Reading a charged helical site on a DUF6879 protein through an antibody's swaps

What does an antibody do with a tryptophan that sits in a helical stretch between an arginine and a tyrosine, with acidic residues close by in the sequence? That tryptophan is the most distinctive feature of the site on this target, the DUF6879 domain-containing protein from Amycolatopsis alba. The binder is an antibody Fv, a heavy and a light variable domain. All structures and all effects on binding here are computed, taken from a structure prediction model's own judgement of the interface; none is measured.

Target: MAGESLGLDAYYEDFRSRFRDIEERDCWKLERGQSFREKDSPSWEAFVKGDWNQALRLISERRESLTEYYGRAAGNGVHLYRVRVVAEPISAYLQWELNSLLQRSECGERIRVVGLDDVAGFERNGELPEIVTLGTKAVYQVVYSRTGLAEGAVRSLKADDVDRWYELISSLYENGEEIAEFVERKGVSLRQSSA

Starting design: VH: EVQLQQSGTVLARPGASVKMSCEASGYTFTGRIAHWLKKRPGQGLEWIGTIMMWWDAISYNQRFKGKAKLTAVTSTSTAYMELSSLTNEDSAVYYCTRKNWLIGSAFNLDYWGQGTTLTVSS VL: DIQMTQTTSSLSASLGDRVTISCRASQDVGNKVTWYQQKPDGTVKLLIYYASKLLSGVPSRFSGSGSGTDYSLTISNLEQEDVANYFCQQFHLSSLTFGGGTKLEIK

The predicted pose of the binder on its target:
Amino acid sequence: MAGESLGLDAYYEDFRSRFRDIEERDCWKLERGQSFREKDSPSWEAFVKGDWNQALRLISERRESLTEYYGRAAGNGVHLYRVRVVAEPISAYLQWELNSLLQRSECGERIRVVGLDDVAGFERNGELPEIVTLGTKAVYQVVYSRTGLAEGAVRSLKADDVDRWYELISSLYENGEEIAEFVERKGVSLRQSSA
Amino acid sequence: EVQLQQSGTVLARPGASVKMSCEASGYTFTGRIAHWLKKRPGQGLEWIGTIMMWWDAISYNQRFKGKAKLTAVTSTSTAYMELSSLTNEDSAVYYCTRKNWLIGSAFNLDYWGQGTTLTVSS
Amino acid sequence: DIQMTQTTSSLSASLGDRVTISCRASQDVGNKVTWYQQKPDGTVKLLIYYASKLLSGVPSRFSGSGSGTDYSLTISNLEQEDVANYFCQQFHLSSLTFGGGTKLEIK
């Protein structure tokens, strides 16, 4: 996707500003990567150290703030949708992330899971990127370093780009599995014993 | 105001092929997903397949794999369906439909073409 | 293949009546059911999506309900313009199948 490159702080500020102005279509996220580094996440840091009980506790400690965030968005008539692509076998990162995402779903984010077979027809030219659409006006491709750190985004304001990505993400969402059902069906848990 | 204009009536002989078209105008919110449906007298609608033009992604009803071929020209927002090895069972009205992009499902068929009648006779 | 069955093929009712049109899926479709109105001139309009959500601009006398395998469309206070064929459609797992339709006529 061609567009304007934004550094990470510029991306967050641009997103926040435009998010307040959403009139239609809500916010839609495609999350394709199977592992990322979560700078500024104490829960993720506990996970990488192998302290799974602490990772889960730190996830739960954010419930109140997440409930307020999604509740405020819904009060303004804006909903946040996420399609999470999950490859099998489920990565260690995703075992952690799915617990975090399940809580986000309980707090108001609309999250569905799709598998590799569901995206294969769209990946003939390579893996799908990390995408966020804001209403009808903006789409971002989030840029990650080789080590999985978010570095910024490429933003497009072209209606055709926004529409094209919204079409893909919303179509995948409709055929996706609710995250709570997916987690239950797969028995996703942190299996590592406390030391 | 999306309008879908389908190509005209086709008379064909068994064993032939036919290609029909569906052109959309009024592009404000409509994506480039086209669905094709078959309607025979006394029978319900059958879904033939779906093409997502921007993504060149095609899904077929298994019963129509090998019978139908979906293509599109994105620049003109025109979807095409080719039916091959025609038999009397292919005599039907064929509809092109598109989704309403204001609501969140790719499979809500909000805009309908007028239909293309195909008659296959020996 | 998910079958959608509308056992009533035609229905007659009086102006002002409340009518209910039923649609049964052969398996749970997760409320992924859409209702359409086809007028006698052949035009088709979407009325209800996700089993119960009314499309903007559709009169409030139309409503949808149901879950699992059993779904229905209700028209309250029937009007002459409601003479049409009504059919359901499911879209679970990107598979589209349709009910055979119920033709509604005014006595």

Residues are numbered sequentially along each chain. H: and L: mark the binder's heavy and light chains; residues without a prefix belong to the target. The tryptophan is Trp165, between Arg164 and Tyr166. Asp160, Asp163, Glu167 and Glu174 supply negative charge, while Phe122 and Leu168 offer greasy surface. In the starting model, H:Trp55 packs against Trp165, Phe122, Arg164 and Leu168, and its side chain hydrogen-bonds to the backbone of Arg164. Each mutant below is built on the running best at that point.

What happens when the second heavy-chain loop takes H:Asp56Gly + H:Ala57Val and the first light-chain loop takes L:Gly30Ser?

Result: predicted affinity is higher, and this mutant becomes the running best. H:Ala57 packs on Phe122; H:Val57 reaches both Phe122 and Gly121. H:Asp56 has no steady contact, whereas the backbone of H:Gly56 hydrogen-bonds to Arg124. L:30 touches nothing steadily before or after. The larger, greasy valine probably suits Phe122 better than alanine, but the three swaps are not separated.

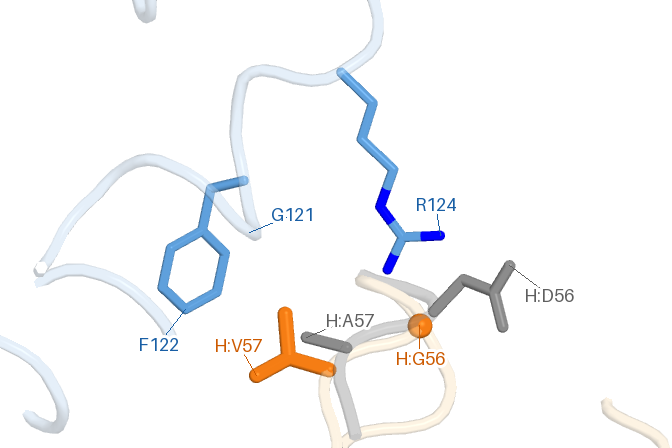
Close-up of H:Ala57Val and H:Asp56Gly with target residues Gly121, Phe122 and Arg124; old side chains are gray, new ones orange and target residues blue. Each close-up shows one of several predicted models, with close polar atoms joined by dashes; the description keeps to bonds found in a majority of the models.

What if H:Arg32Tyr, in the first heavy-chain loop, is combined with L:Phe91Tyr, in the third light-chain loop?

Result: the pair is predicted to weaken binding severely, so the running best stays. H:Arg32 had only a faint contact with Glu167, and L:Phe91 a faint one with Glu174. The model cannot place the mutant with confidence, so there are no new contacts to compare. Losing arginine's positive charge beside an acidic site may matter, though either swap could be to blame.

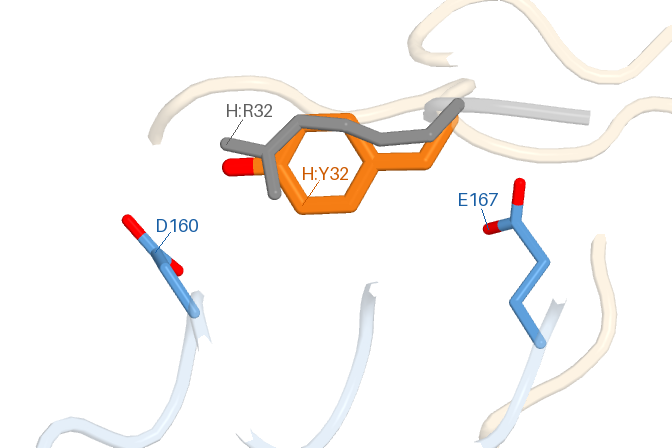
Close-up of H:Arg32Tyr with target residues Asp160 and Glu167.

Does H:Phe29Tyr, a single swap in the first heavy-chain loop, change anything?

Result: it is predicted to improve binding, and it joins the running best. H:Phe29 makes no steady contact, while H:Tyr29 packs on Asp163. Tyrosine keeps the aromatic ring and adds a polar hydroxyl, which is likely more at ease beside an acidic residue. No other swap shares the credit here.

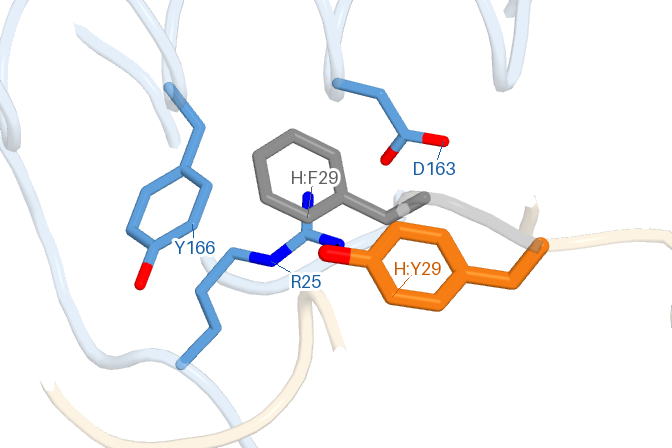
Close-up of H:Phe29Tyr, with the old binder laid onto the new pose and target residues Arg25, Asp163 and Tyr166.

How does the third heavy-chain loop fare with H:Trp101Arg + H:Leu102Asn, alongside L:Ser94Leu in the third light-chain loop?

Result: the combination is predicted to be harmless, leaving affinity about the same, and it is not carried forward. H:Trp101 packs on Arg25 and Tyr166; H:Arg101 instead forms a salt bridge with Asp163 and a backbone hydrogen bond to Arg25, though its charge also sits near that like-charged arginine. H:Asn102 keeps the packing on Glu24 and adds a hydrogen bond. L:Leu94 packs on Asn175 but gives up the hydrogen bonds L:Ser94 made there, and H:Met52 loses its packing on Glu167. Gains and losses may simply offset each other.

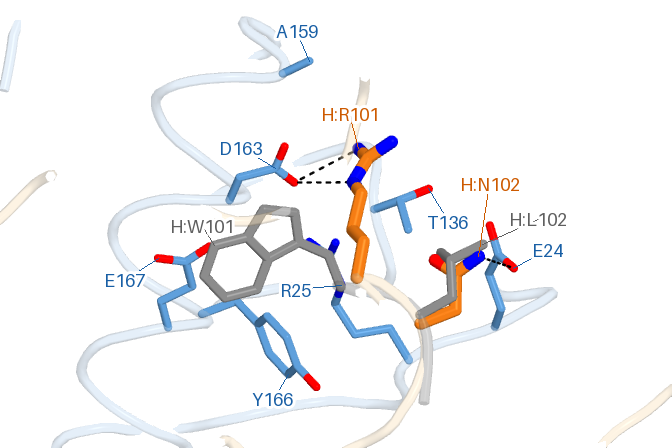
Close-up of H:Trp101Arg and H:Leu102Asn with target residues including Glu24, Arg25, Asp163 and Tyr166.

What becomes of the design with H:Arg32Asn + H:Trp54Arg + L:Leu93Ser, one swap in each of three loops?

Result: predicted affinity is far lower, and the running best is unchanged. Before the swaps, H:Trp54 packs on Asp160, Asp163 and Arg164, while H:Arg32 and L:Leu93 have only slight contact with Glu167 and Asn175. The mutant has no reliably modelled pose, so its contacts cannot explain the drop. Asparagine, like tyrosine earlier, removes the positive charge at H:32, a possible factor that this trio cannot isolate.

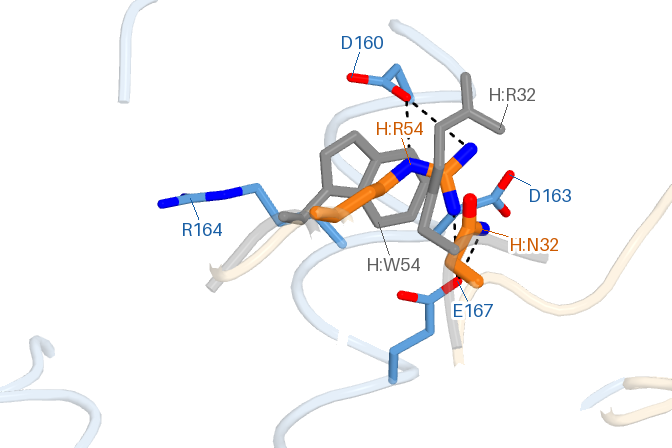
Close-up of H:Trp54Arg and H:Arg32Asn with target residues Asp160, Asp163, Arg164 and Glu167.

And if H:Tyr29Phe + H:Trp101Arg + L:Ser94Asn are made together?

Result: this mutant is predicted to impair binding, and it is set aside. H:Tyr29 loses its packing on Asp163 when it returns to phenylalanine. H:Arg101 finds no steady partner this time, so the packing of H:Trp101 on Arg25 and Tyr166 goes unreplaced. L:Asn94 keeps a backbone hydrogen bond to Asn175 but trades the side-chain one for packing. The whole pose shifts, bringing H:Arg32 near Arg164, where two positive charges probably repel.

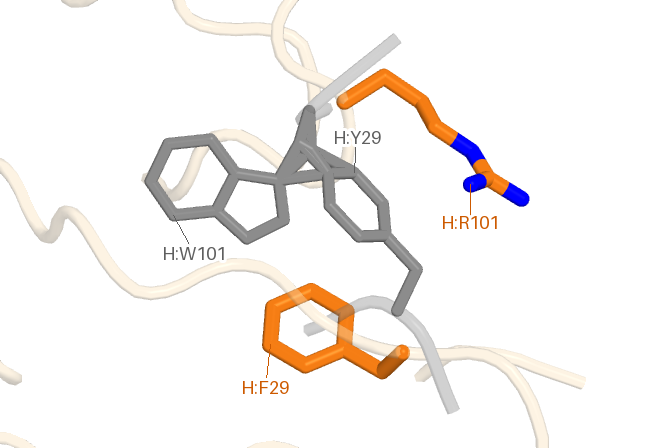
Close-up of H:Trp101Arg and H:Tyr29Phe, with the old binder laid onto the new pose and no target residue close enough to be drawn.

Can the first heavy-chain loop accept H:Ile33Pro?

Result: the swap is predicted to be very harmful, and the running best holds. Both isoleucine and proline pack on Glu167, but L:Tyr50 loses its hydrogen bond to Glu174. Proline's rigid ring may disturb the loop around it, an inference the contacts do not directly show.

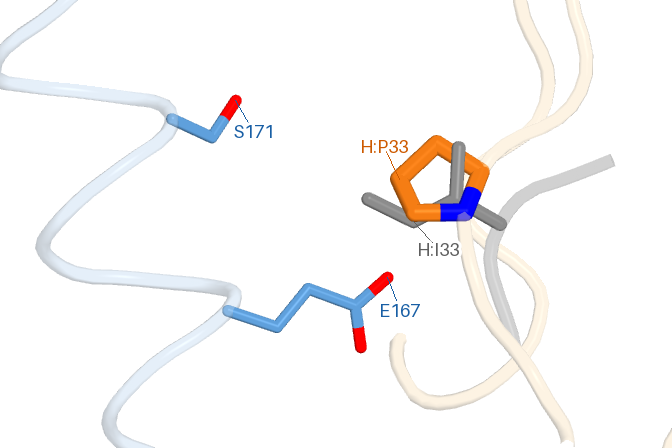
Close-up of H:Ile33Pro with target residues Glu167 and Ser171.

What about a gentler change at the same place, H:Ile33Leu?

Result: predicted affinity is lower, though the fall is smaller than with proline, and isoleucine stays. H:Leu33 packs on Glu167 just as H:Ile33 does, so the listed contacts do not explain the loss. The two side chains are equally greasy and differ only in shape, which may be what counts.

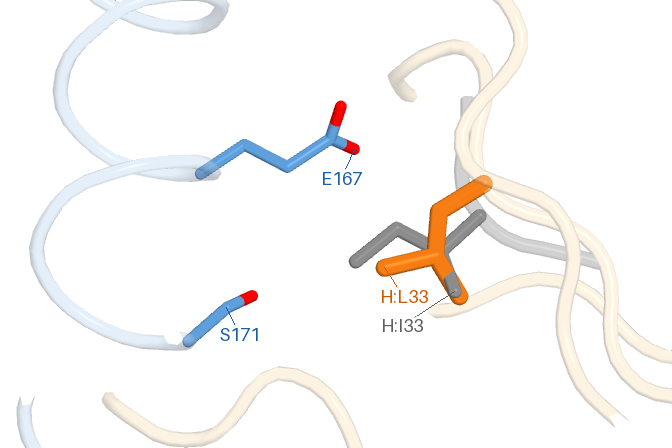
Close-up of H:Ile33Leu with target residues Glu167 and Ser171.

How do H:Trp54Asn, H:Asp110Glu and L:Lys32Arg do as a set, spread over the second and third heavy-chain loops and the first light-chain loop?

Result: the set is predicted to weaken binding and is not kept. H:Trp54 packs on Asp160, Asp163 and Arg164, while H:Asn54 only grazes Arg164 and Glu167. L:Arg32 stays near the like-charged Arg112, as lysine does, but loses lysine's side-chain hydrogen bond to the backbone of Glu174. H:110 has no steady contact either way. The lost contacts fit the drop, without showing which swap drives it.

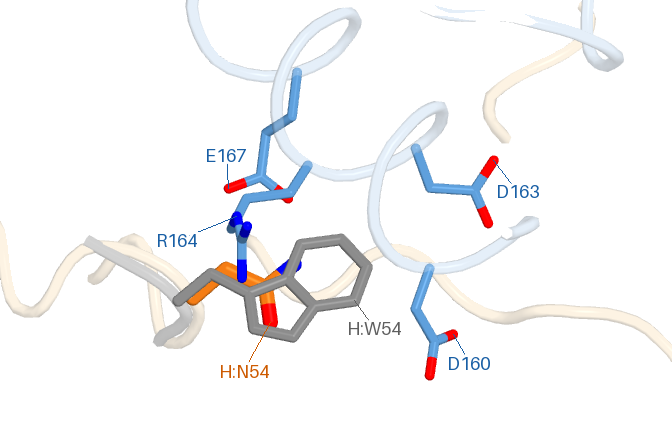
Close-up of H:Trp54Asn with target residues Asp160, Asp163, Arg164 and Glu167.

What if the central tryptophan of the second heavy-chain loop is changed by H:Trp55Tyr, together with L:Lys32Ser?

Result: predicted affinity is far lower, and neither swap is adopted. H:Tyr55 still packs on Phe122, Arg164 and Leu168 and still hydrogen-bonds to the backbone of Arg164, but it loses Trp165. L:Ser32 gives up the hydrogen bond to the backbone of Glu174, along with the awkward closeness to Arg112. H:Trp54 gains a hydrogen bond to Glu167, which does not rescue the mutant. Tyrosine's smaller aromatic surface is a plausible cause, but the light-chain swap may share it.

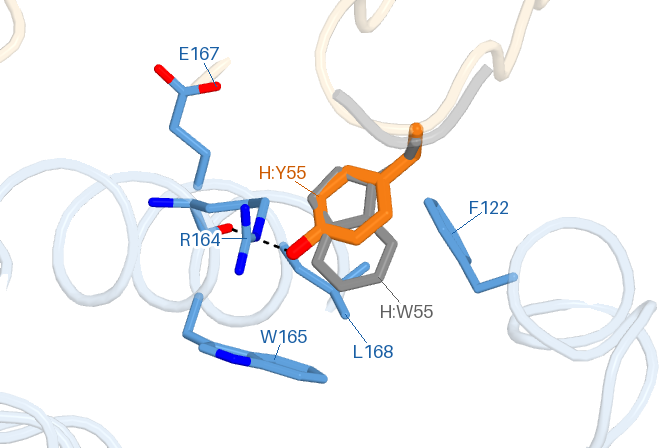
Close-up of H:Trp55Tyr with target residues Phe122, Arg164, Trp165, Glu167 and Leu168.

Now, what do H:Trp54Ser and H:Trp101Arg do as a pair?

Result: they are predicted to strengthen binding, and both enter the running best. H:Ser54 packs only on Arg164, dropping Asp160 and Asp163, but its backbone hydrogen-bonds to Arg164. H:Arg101 gives up Tyr166 for a salt bridge with Asp163, packing on Thr136 and a backbone hydrogen bond to Arg25, despite the like charge there. Opposite charges at Asp163 probably help, though the pair is not tested apart.

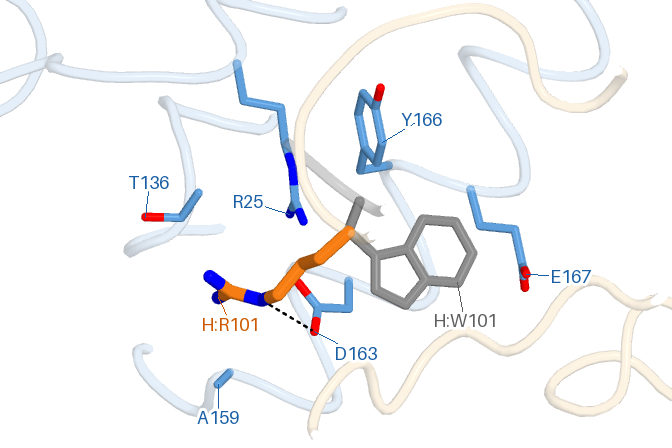
Close-up of H:Trp101Arg with target residues including Arg25, Thr136, Asp163 and Tyr166.

Would another positive residue serve at H:101, as in H:Gly31Met + H:Gly56Gln + H:Arg101Lys?

Result: the trio is predicted to be very harmful, and the running best remains. H:Lys101 has no steady contact, so the salt bridge with Asp163 and the contacts with Arg25 and Thr136 all vanish. H:Met31 and H:Gln56 lose the faint contacts their glycines had. H:Ser105 gains packing on Glu174. Positive charge alone seems not to be enough at H:101, although the two bulkier side chains may also do damage.

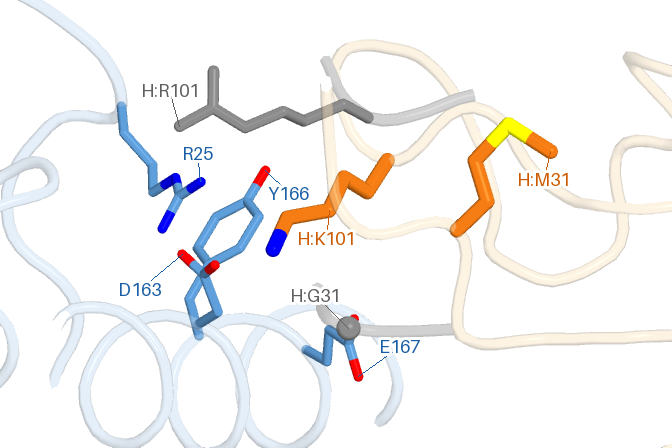
Close-up of H:Arg101Lys and H:Gly31Met, with the old binder laid onto the new pose and target residues Arg25, Asp163, Tyr166 and Glu167.

What follows from H:Tyr29Ser + H:Leu102Ile + H:Ala106Phe?

Result: predicted affinity is higher, and all three swaps are carried forward. H:Ser29 loses the packing on Asp163. H:Ile102 still packs on Glu24 and adds a backbone hydrogen bond to Arg25. H:Phe106 packs on Ser171 and Glu174, where alanine made only a slight contact with Ser171. The larger side chain at H:106 likely offsets what is lost at H:29, but the trio does not prove it.

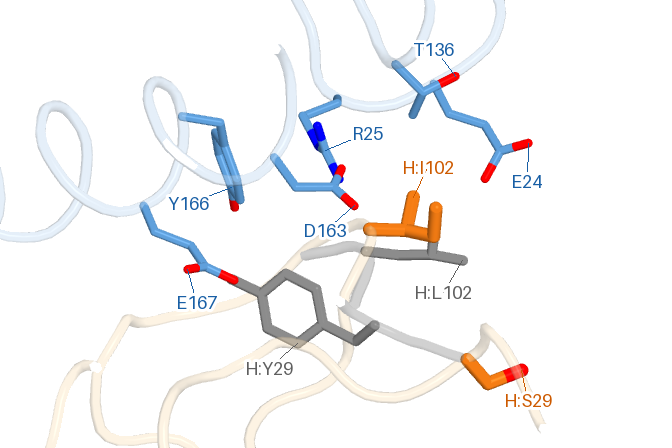
Close-up of H:Leu102Ile and H:Tyr29Ser with target residues including Glu24, Arg25, Asp163 and Tyr166.

What happens with H:Trp55Tyr + H:Val57Ala + H:Arg101Trp?

Result: binding is predicted to be severely impaired, and the running best stands. Before the swaps, H:Trp55 covers Phe122, Arg164, Trp165 and Leu168, H:Val57 packs on Phe122, and H:Arg101 bridges to Asp163. The model gives no dependable pose afterwards, so the new contacts are unknown. Giving up aromatic surface, greasy bulk and a positive charge together could well be costly, but no one swap can be singled out.

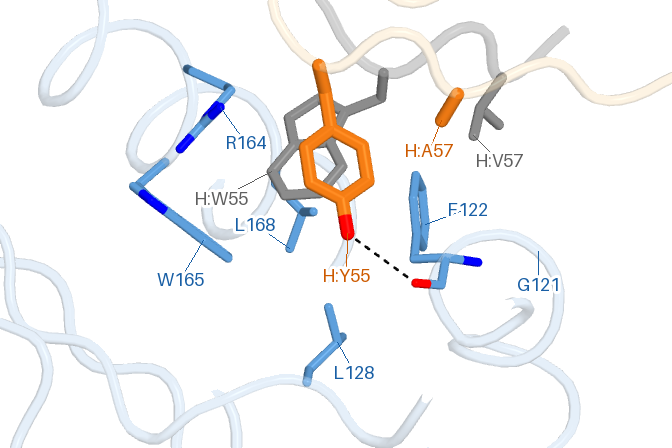
Close-up of H:Trp55Tyr and H:Val57Ala with target residues including Phe122, Arg164, Trp165 and Leu168.

The best design overall is therefore the one carrying H:Tyr29Ser, H:Leu102Ile and H:Ala106Phe on top of the earlier kept swaps. Its predicted affinity is far higher than the starting design's, and its modelled interface is confident.

Final design: VH: EVQLQQSGTVLARPGASVKMSCEASGYTSTGRIAHWLKKRPGQGLEWIGTIMMSWGVISYNQRFKGKAKLTAVTSTSTAYMELSSLTNEDSAVYYCTRKNRIIGSFFNLDYWGQGTTLTVSS VL: DIQMTQTTSSLSASLGDRVTISCRASQDVSNKVTWYQQKPDGTVKLLIYYASKLLSGVPSRFSGSGSGTDYSLTISNLEQEDVANYFCQQFHLSSLTFGGGTKLEIK

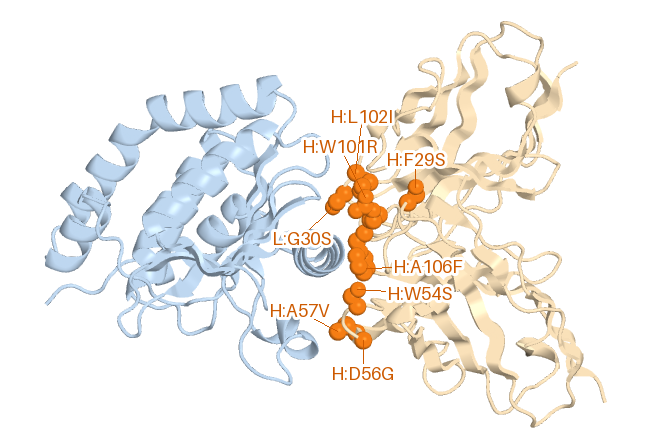
The whole final complex, with the target pale blue, the binder pale orange and the side chains that differ from the start shown as orange spheres.

What does this target want from a binder? The predictions favor a broad aromatic at H:55, where tryptophan covers Trp165 and its neighbors; tyrosine goes with large losses twice, always in company. Beside it, H:57 favors valine over alanine against Phe122, again only in combinations. H:33 gives the cleanest lesson: isoleucine is preferred, leucine costs something and proline costs far more.

Charge needs placing as well as choosing. Arginine at H:101 can pair with Asp163, but its value depends on the accompanying swaps, and lysine does not reproduce its contacts. Arginine at H:32 is worth keeping, since both mutants lacking it fare far worse, and in the final model it bridges to Asp160. At H:54, serine works beside H:Arg101, while asparagine and arginine appear in weaker mutants.

Near Glu174 and Asn175, polar partners such as L:Tyr50 and L:Ser94 supply hydrogen bonds, and H:Phe106 adds packing. H:29 is more forgiving: tyrosine beats phenylalanine on its own, yet serine sits in the final design. The predictions favor avoiding proline at H:33, a trimmed aromatic at H:55 and the loss of positive charge at H:32, and treating every lesson drawn from combined swaps as provisional.